Biochemist: The target is BauB, a beta-alanine degradation protein: MHGRVGPRGGPMSGPQDRPKAVGTVQVDNERVIVTEWRFAPGAETGQHRHGFDYVVVPMTTGALRLQTPAGEVTSQLVAGQAYYRPAGVEHNVINAHEGECVFVEIEIKPAAGAAGAGGSQ

The starting design is a 91-residue helical minibinder: QELSDEELLDEVARAVERNEELRELFARFRERIREELRQQNPNQRQEIRDALRRFARAARESPDPEEAEPAFEILMYETGEYRRYMRLRRR

Co-folded model of the target and the binder:
């Protein structure tokens, strides 16, 4: 249980908690994790760091607002225009588009066994 | 009328030329940035180009390398090099 309650006071209360993006895992095997991310307007993933290299395949066109350690970045998604990002990217992703935003995220796992990893079993 | 990616990289190199610290920093990442410009879709390429222009502008407007650092950090984020850059700074 998280017992924290953010302050909410005065007529200029800060924004309410944003809706959460919905992640639906479609594939999870030894090679990839494929997740569909669906954002209502204003929805967010929450702060996270990617543990794998990944590809994003936008299903919709729209604007994202990214809160990153380097500052806030605006990015445009264009349906069908995939892009690649390395492991270690850290951000909160917010749908800045007035409509629903959907993209598929494909996380690429390192080749197991190629390094002789894990004789443990 | 627009600069090619290579012409833009040259423009950034000129913008940091008089600042040894920024010159060495940009030179260290230039090849990776070039590679990202070639590999990304047109939309992502444009975002990297915008970050390059912001860095060059910041470098031209101040002799203090710290004034250009925030723009360089965004460039490192846009190219996927942010963690590598931050590790180098901690040495």
């Amino acid at each position: 249980m998280h017992g924290r309650v953010g302050p909410r006071g005065g007529p200029m209360s800060g924004p309410q908690d944003r809706p959460k993006a919905v992640g639906t895992v479609q594939v999870d095997n030894e090679r990839v994790i494929v997740t569909e991310w669906r954002f209502a307007p204003g929805a967010e993933t929450g702060q996270h760091r990617h543990g794998f290299d990944y590809v994003v395949v936008p299903m919709t066109t729209g604007a994202l607002r990214l809160q990153t350690p380097a500052g806030e970045v605006t990015s445009q998604l264009v349906a069908g225009q995939a892009y690649y990002r390395p492991a270690g990217v850290e951000h909160n992703v917010i749908n800045a588009h007035e409509g629903e935003c959907v993209f598929v995220e494909i996380e690429i796992k390192p080749a197991a066994g190629a390094a002789g990893a894990g004789g443990s079993q | 009328q627009e600069l090619s990616d290579e012409e833009l990289l040259d423009e950034v190199a000129r913008a940091v030329e008089r600042n040894e610290e920024l010159r060495e920093l940009f030179a260290r990442f230039r090849e990776r940035i070039r590679e990202e410009l070639r590999q990304q879709n047109p939309n992502q390429r444009q975002e990297i180009r915008d970050a390059l222009r912001r860095f060059a502008r910041a470098a031209r407007e101040s002799p203090d390398p710290e004034e250009a650092e925030p723009a360089f950090e965004i460039l490192m984020y846009e190219t996927g090099e942010y963690r590598r850059y931050m590790r180098l700074r901690r040495r």

Where does it sit?

Structural biologist: Against BauB's strands and loops from L66 to H91, plus its R49. All structures and binding effects here are computed, not measured. Let's label BauB's residues "target"; the rest are the binder's. Each variant is built on and compared with the baseline, the best design so far.

Biochemist: Start with E47L, Y82F and R83M. E47 hydrogen-bonds to target S75 and Q76, Y82 rests against target P69 and A70, and R83 meets target G88 near R49. Do these substitutions make the association less stable?

Structural biologist: Yes, predicted stability falls sharply, and no reliable placement emerges. Losing E47's hydrogen bonds or R83's charge could be responsible.

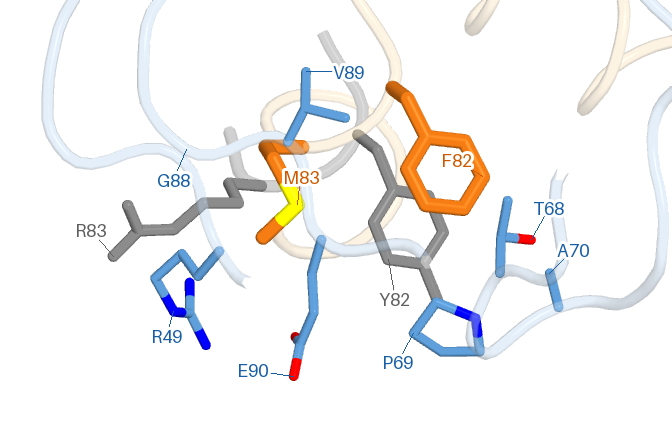
R83M and Y82F near target R49, P69 and E90, with old side chains gray, new ones orange and target residues blue. Dashes in these pictures mark polar contacts in a single prediction; the discussion ignores those that don't recur across predictions.

Biochemist: N41 hydrogen-bonds to the target backbone at Q81 and A82, and N43 at target Q76; E73 touches target A70. Would N41I, N43T and E73W make the binder better?

Structural biologist: Probably not; it looks far worse, with its position uncertain. Isoleucine cannot make asparagine's side-chain hydrogen bonds, which may contribute.

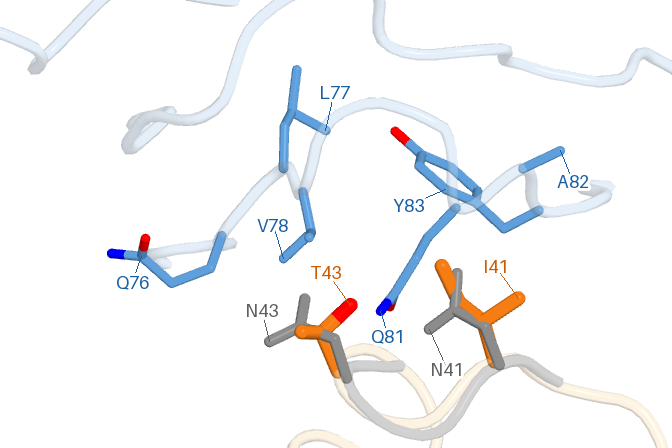
N43T and N41I, overlaid on the earlier pose, near target Q76, Q81 and A82.

Biochemist: Take E73Q, E78L and Y82F. E73 and Y82 share target A70, while E78 grazes target V73 and R85. True or false: this no longer binds as well as the baseline.

Structural biologist: False; it is predicted to bind about as well. The replacements keep those contacts, suggesting that the two charges and the hydroxyl are dispensable together. The baseline stays.

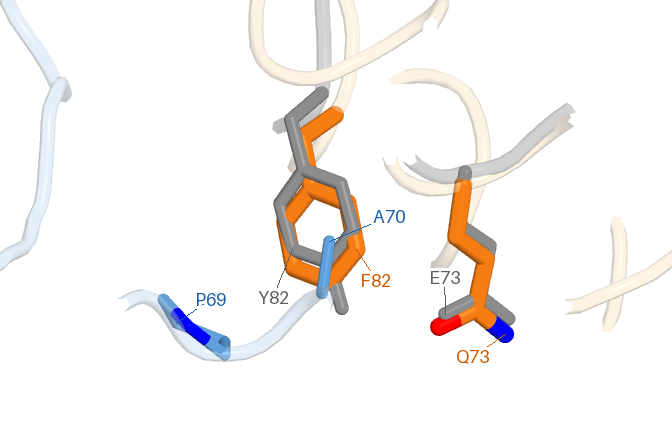
Y82F and E73Q beside target P69 and A70.

Biochemist: E17 has no lasting contact, Q44 lies against target Y83, and E78 skims target R85. True or false: E17A, Q44A and E78Y change binding very little.

Structural biologist: False; predicted binding improves greatly, making this the baseline. Y78 settles against target R85, A44 has no steady partner, and the binder shifts, bringing E36 against target P86. An aromatic ring suits arginine's flat, charged end, but no substitution is isolated here.

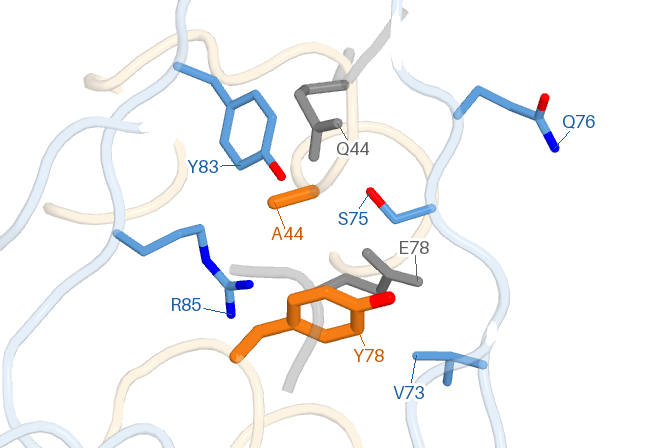
E78Y and Q44A near target V73, Y83 and R85.

Biochemist: E36 now meets target P86, I74 brushes target A70, and G80 skirts target P86 through V89. Do E36N, I74L and G80Y destabilize the association?

Structural biologist: Yes, severely in the model, which finds no convincing fit. Tyrosine may crowd or stiffen the binder loop that glycine occupied.

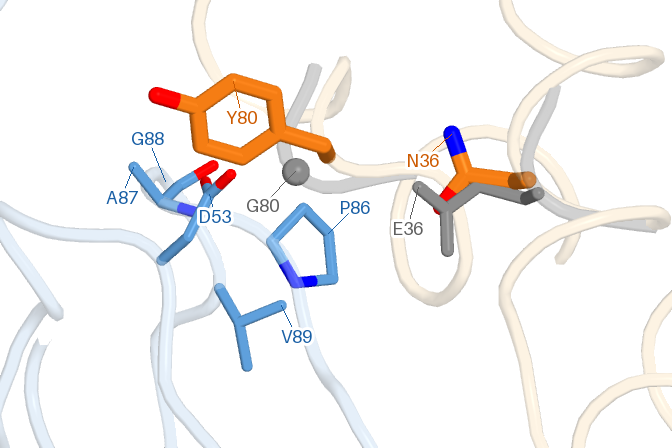
G80Y and E36N, overlaid on the earlier pose, near target P86 through V89.

Biochemist: E73 grazes target P69 and A70, Y77 nestles against target T68 and V89 and hydrogen-bonds to target H91, and R83 salt-bridges target E90. Would E73R, Y77E and R83A improve the binder?

Structural biologist: Probably not; it looks far worse and cannot be placed reliably. Removing both the ring and the salt bridge plausibly costs two anchors.

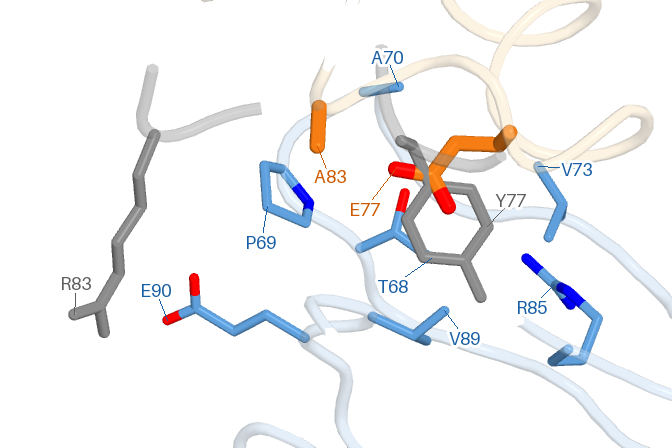
Y77E and R83A near target T68, V89 and E90.

Biochemist: True or false: with E73A alone, trimming that light contact with target P69 and A70, binding falls below the baseline.

Structural biologist: True, it is predicted to bind less well. A73 only brushes target A70, and R83 loses its packing against target E90, perhaps an indirect cost.

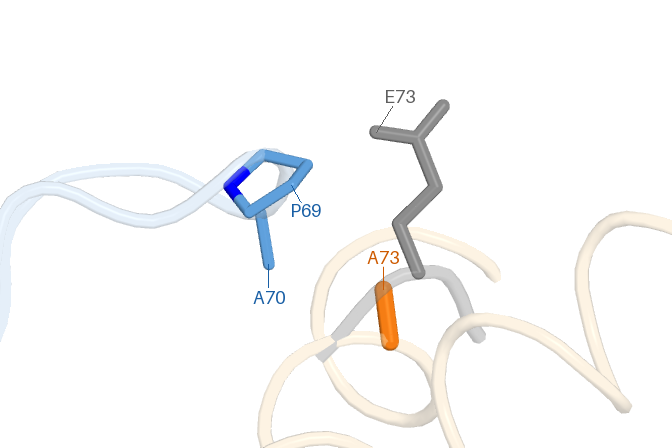
E73A beside target P69 and A70.

Biochemist: R32 skims target P86, N43 hydrogen-bonds to target Q76, and Y78 leans on target R85. True or false: R32V, N43H and Y78F change binding very little.

Structural biologist: False; computed binding deteriorates badly, leaving no trustworthy arrangement. Histidine may fit poorly, or Y78's hydroxyl may matter; this variant cannot separate them.

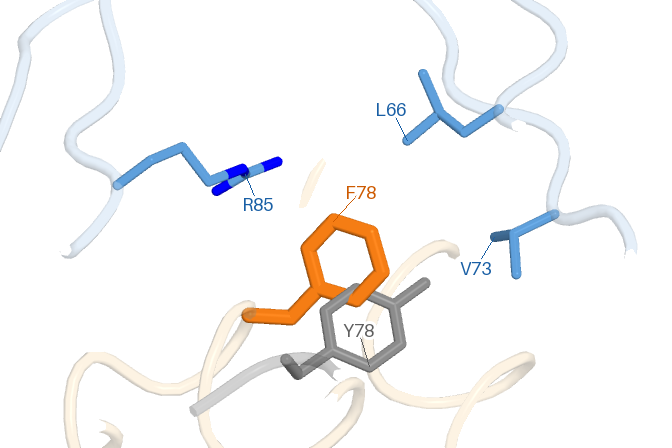
Y78F near target L66, V73 and R85.

Biochemist: R32 and G80 lie lightly against target P86, and Y82 hydrogen-bonds to the backbone of target P69. Do R32V, G80S and Y82H make the association less stable?

Structural biologist: Yes, much less stable by prediction, with contacts unresolved. Serine could restrict the loop, and histidine may be too polar for target P69 and A70.

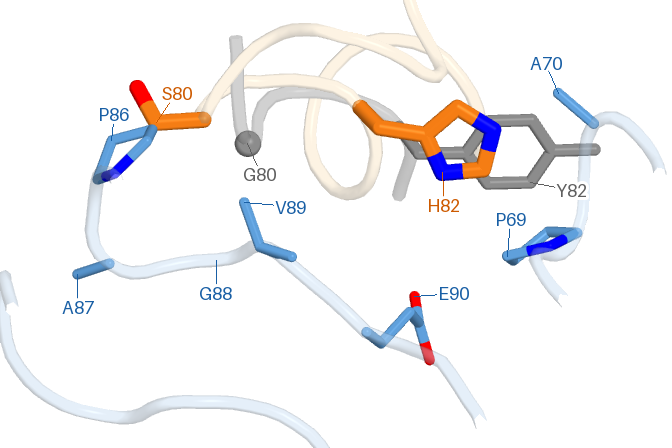
Y82H and G80S, overlaid on the earlier pose, near target P69, A70 and G88.

Biochemist: N41 touches target Y83, while N43 and Y82 hydrogen-bond to target Q76 and P69, respectively. Would N41G, N43Q and Y82F make a better binder?

Structural biologist: Probably not; it looks far worse, lacking a dependable fit. Since Y82F was tolerated in an earlier combination, suspicion falls on replacing the asparagines.

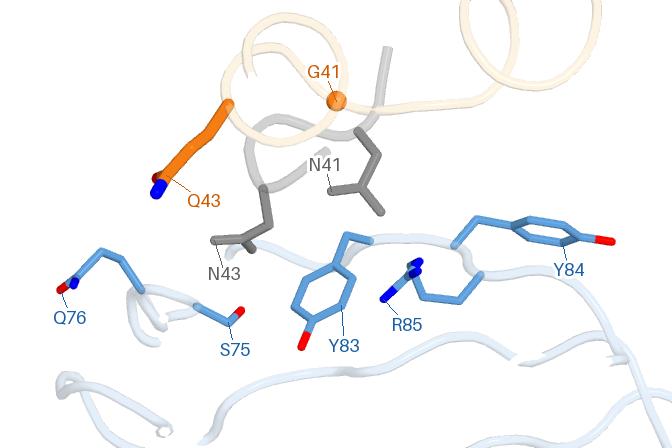
N43Q and N41G, overlaid on the earlier pose, near target Q76 and Y83.

Biochemist: R83 pairs with target E90 but also presses against the like-charged target R49. True or false: with R83V, the binder no longer binds as well.

Structural biologist: True, predicted binding is far weaker, with no clear placement. Short, neutral valine presumably gives up more in reach and charge pairing than it saves in repulsion.

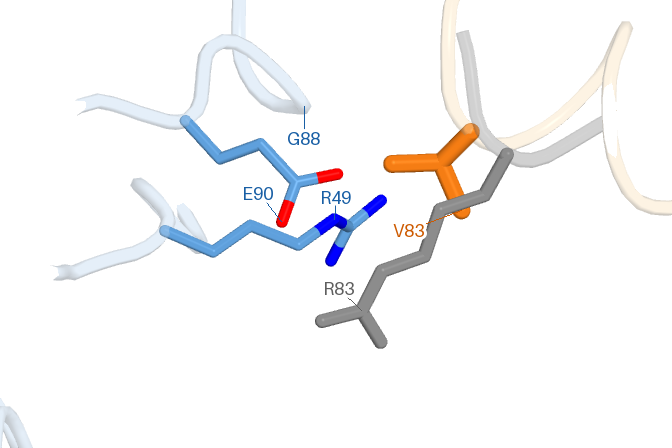
R83V, overlaid on the earlier pose, near target R49, G88 and E90.

Biochemist: M86, in helix 5, makes no persistent target contact. True or false: M86R changes binding very little.

Structural biologist: False; modelled binding improves, and M86R joins the baseline. R86 has no steady partner either, and Y78 and Y82 lose contacts, so the interface doesn't explain the gain.

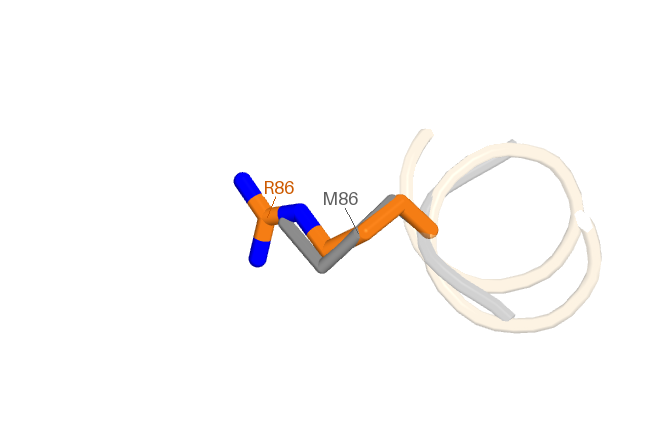
M86R, with no target residue close enough to draw.

Biochemist: Q39 lies against target Y84, N43 against target S75 and Q76, and R83 bridges to target E90. Do Q39S, N43Q and R83D destabilize the complex?

Structural biologist: Yes, the predicted loss is large and the geometry uncertain. Altered side-chain lengths may spoil contacts, while aspartate could repel target E90.

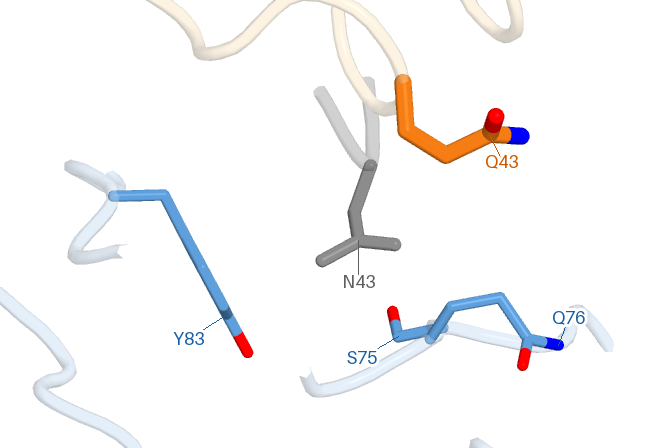
N43Q, overlaid on the earlier pose, near target S75, Q76 and Y83.

Biochemist: E20 and P70 lack steady target contacts, and E73 just reaches target P69 and A70. Would E20P, P70K and E73A make the binder better?

Structural biologist: Probably, yes, and by a lot; all three enter the baseline. A73 sits against target A70, Q39 hydrogen-bonds to the target backbone at Y84, and N41 switches from there to target Q81 and A82. Since E73A alone hurt, the proline changes may adjust the helices so that alanine fits.

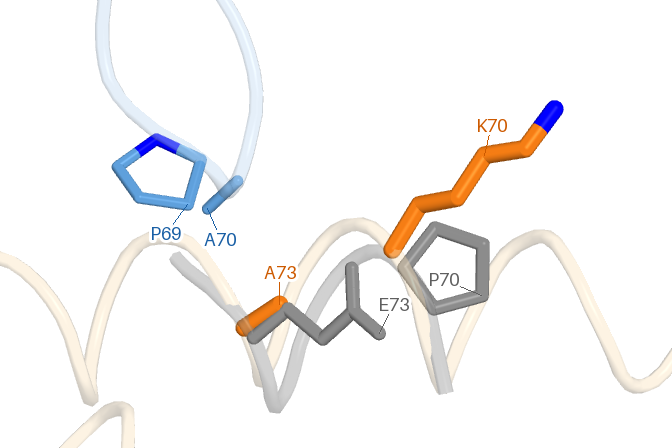
E73A and P70K near target P69 and A70.

Biochemist: E36 contacts target P86, P42 grazes target Q81, and I74 covers target A70, G71 and V73. True or false: with E36P, P42V and I74V, binding falls short of the baseline.

Structural biologist: True, far short in the prediction, with no credible docking. Proline may disrupt helix 2, and valine offers less nonpolar surface than isoleucine.

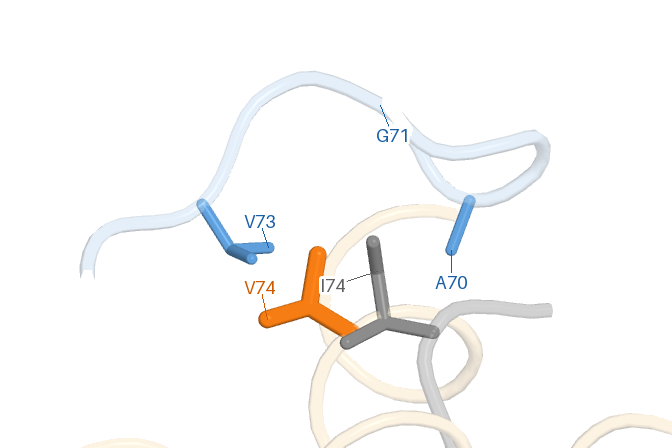
I74V beside target A70, G71 and V73.

Biochemist: R83 still sits by target R49 and E90. True or false: R83D alone changes binding very little.

Structural biologist: False; predicted binding deteriorates. D83 forms a salt bridge with target R49 but faces the negative target E90. Either charge finds a partner, though arginine's pairing seems preferable.

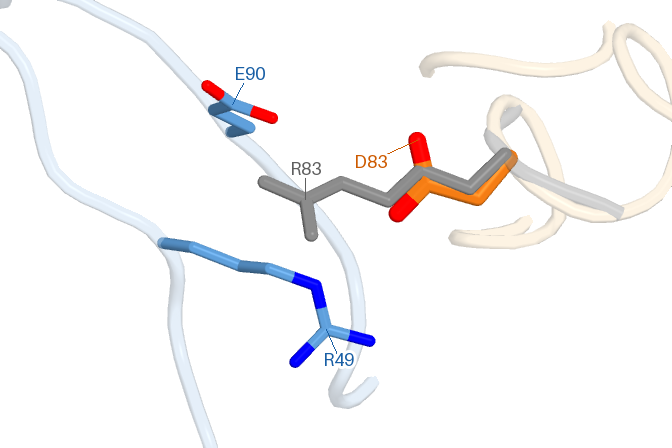
R83D with target R49 and E90.

Biochemist: R32 brushes target P86, Y78 again lies against target R85, and R83 pairs with target E90. Do R32W, Y78E and R83D make the association less stable?

Structural biologist: Yes, computed stability drops steeply. W32 has no lasting contact, E78 hardly reaches target R85, and D83 pairs with target R49. Losing the ring probably adds to R83D's cost.

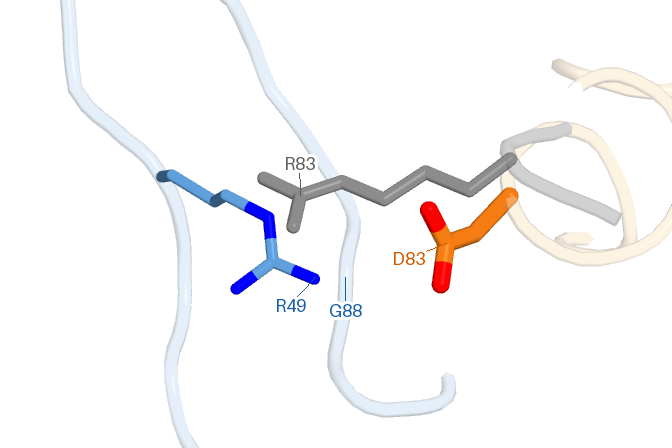
R83D near target R49 and G88, with the old binder overlaid on the new pose.

Biochemist: In this baseline, Y82 covers target P69 and A70 and hydrogen-bonds to the proline's backbone. Would Y82M improve the binder?

Structural biologist: Probably not; it looks unchanged, so tyrosine stays. Methionine covers the same pair without the hydrogen bond, suggesting that nonpolar contact matters more.

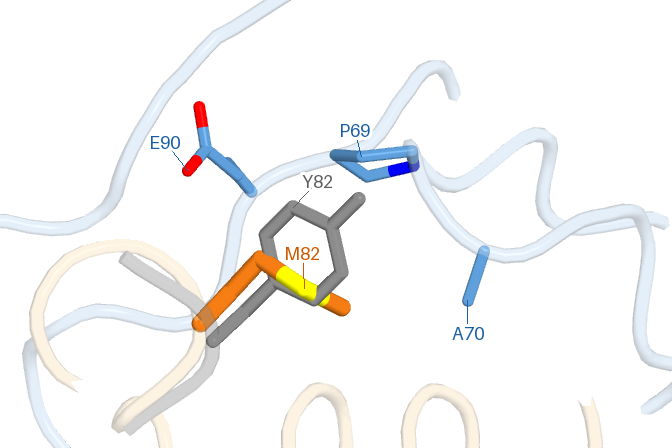
Y82M near target P69, A70 and E90.

Biochemist: Y77 fits among target T68, V89 and H91, hydrogen-bonding to the histidine. True or false: with Y77R, the binder no longer binds as well.

Structural biologist: True, it is expected to bind far less well, and its position becomes uncertain. A flexible, charged chain probably cannot reproduce the ring's snug fit.

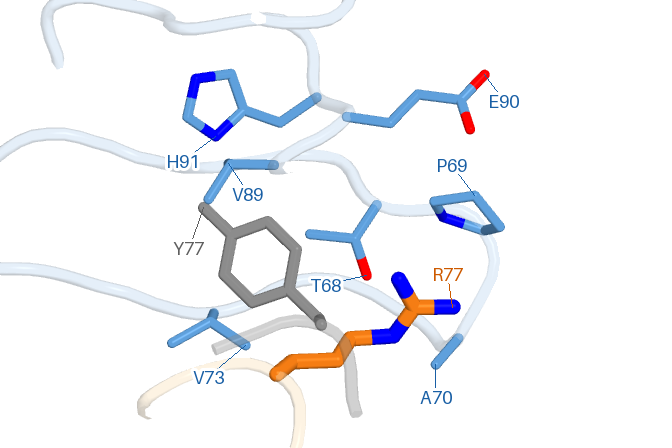
Y77R among target T68, V89 and H91.

Biochemist: Which design comes out best overall?

Structural biologist: The one carrying E17A, E20P, Q44A, P70K, E73A, E78Y and M86R, predicted to be far better than the start, with a confidently modelled interface: QELSDEELLDEVARAVARNPELRELFARFRERIREELRQQNPNARQEIRDALRRFARAARESPDPEEAEKAFAILMYYTGEYRRYRRLRRR

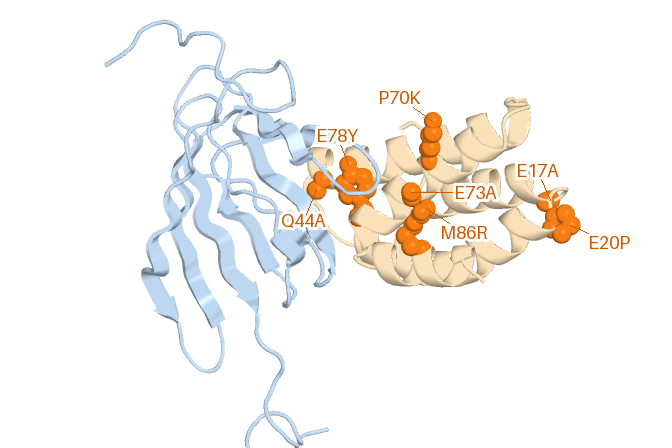
The final complex, with the target pale blue, the binder pale orange and side chains differing from the start as orange spheres.

Biochemist: So what does BauB want from a binder?

Structural biologist: The predictions most clearly favor tyrosine at binder position 77, against target T68, V89 and H91, and arginine at 83, paired with target E90. Position 82 accepts tyrosine, phenylalanine or methionine over target P69 and A70. Arginine at 86 helps without steady contact.

Less certainly, because these changed in groups, they favor Y78 against target R85, nonpolar I74 by target V73, glycine at 80, and polar Q39, N41, N43 and E47 along target Y84, A82, Q76 and S75, respectively. Alanine at 73 is favored only in the variant that also brings P20 and K70.

They argue against charge at 77 and valine or aspartate at 83, and more tentatively against enlarging G80, replacing N41 or N43, or putting proline at 36.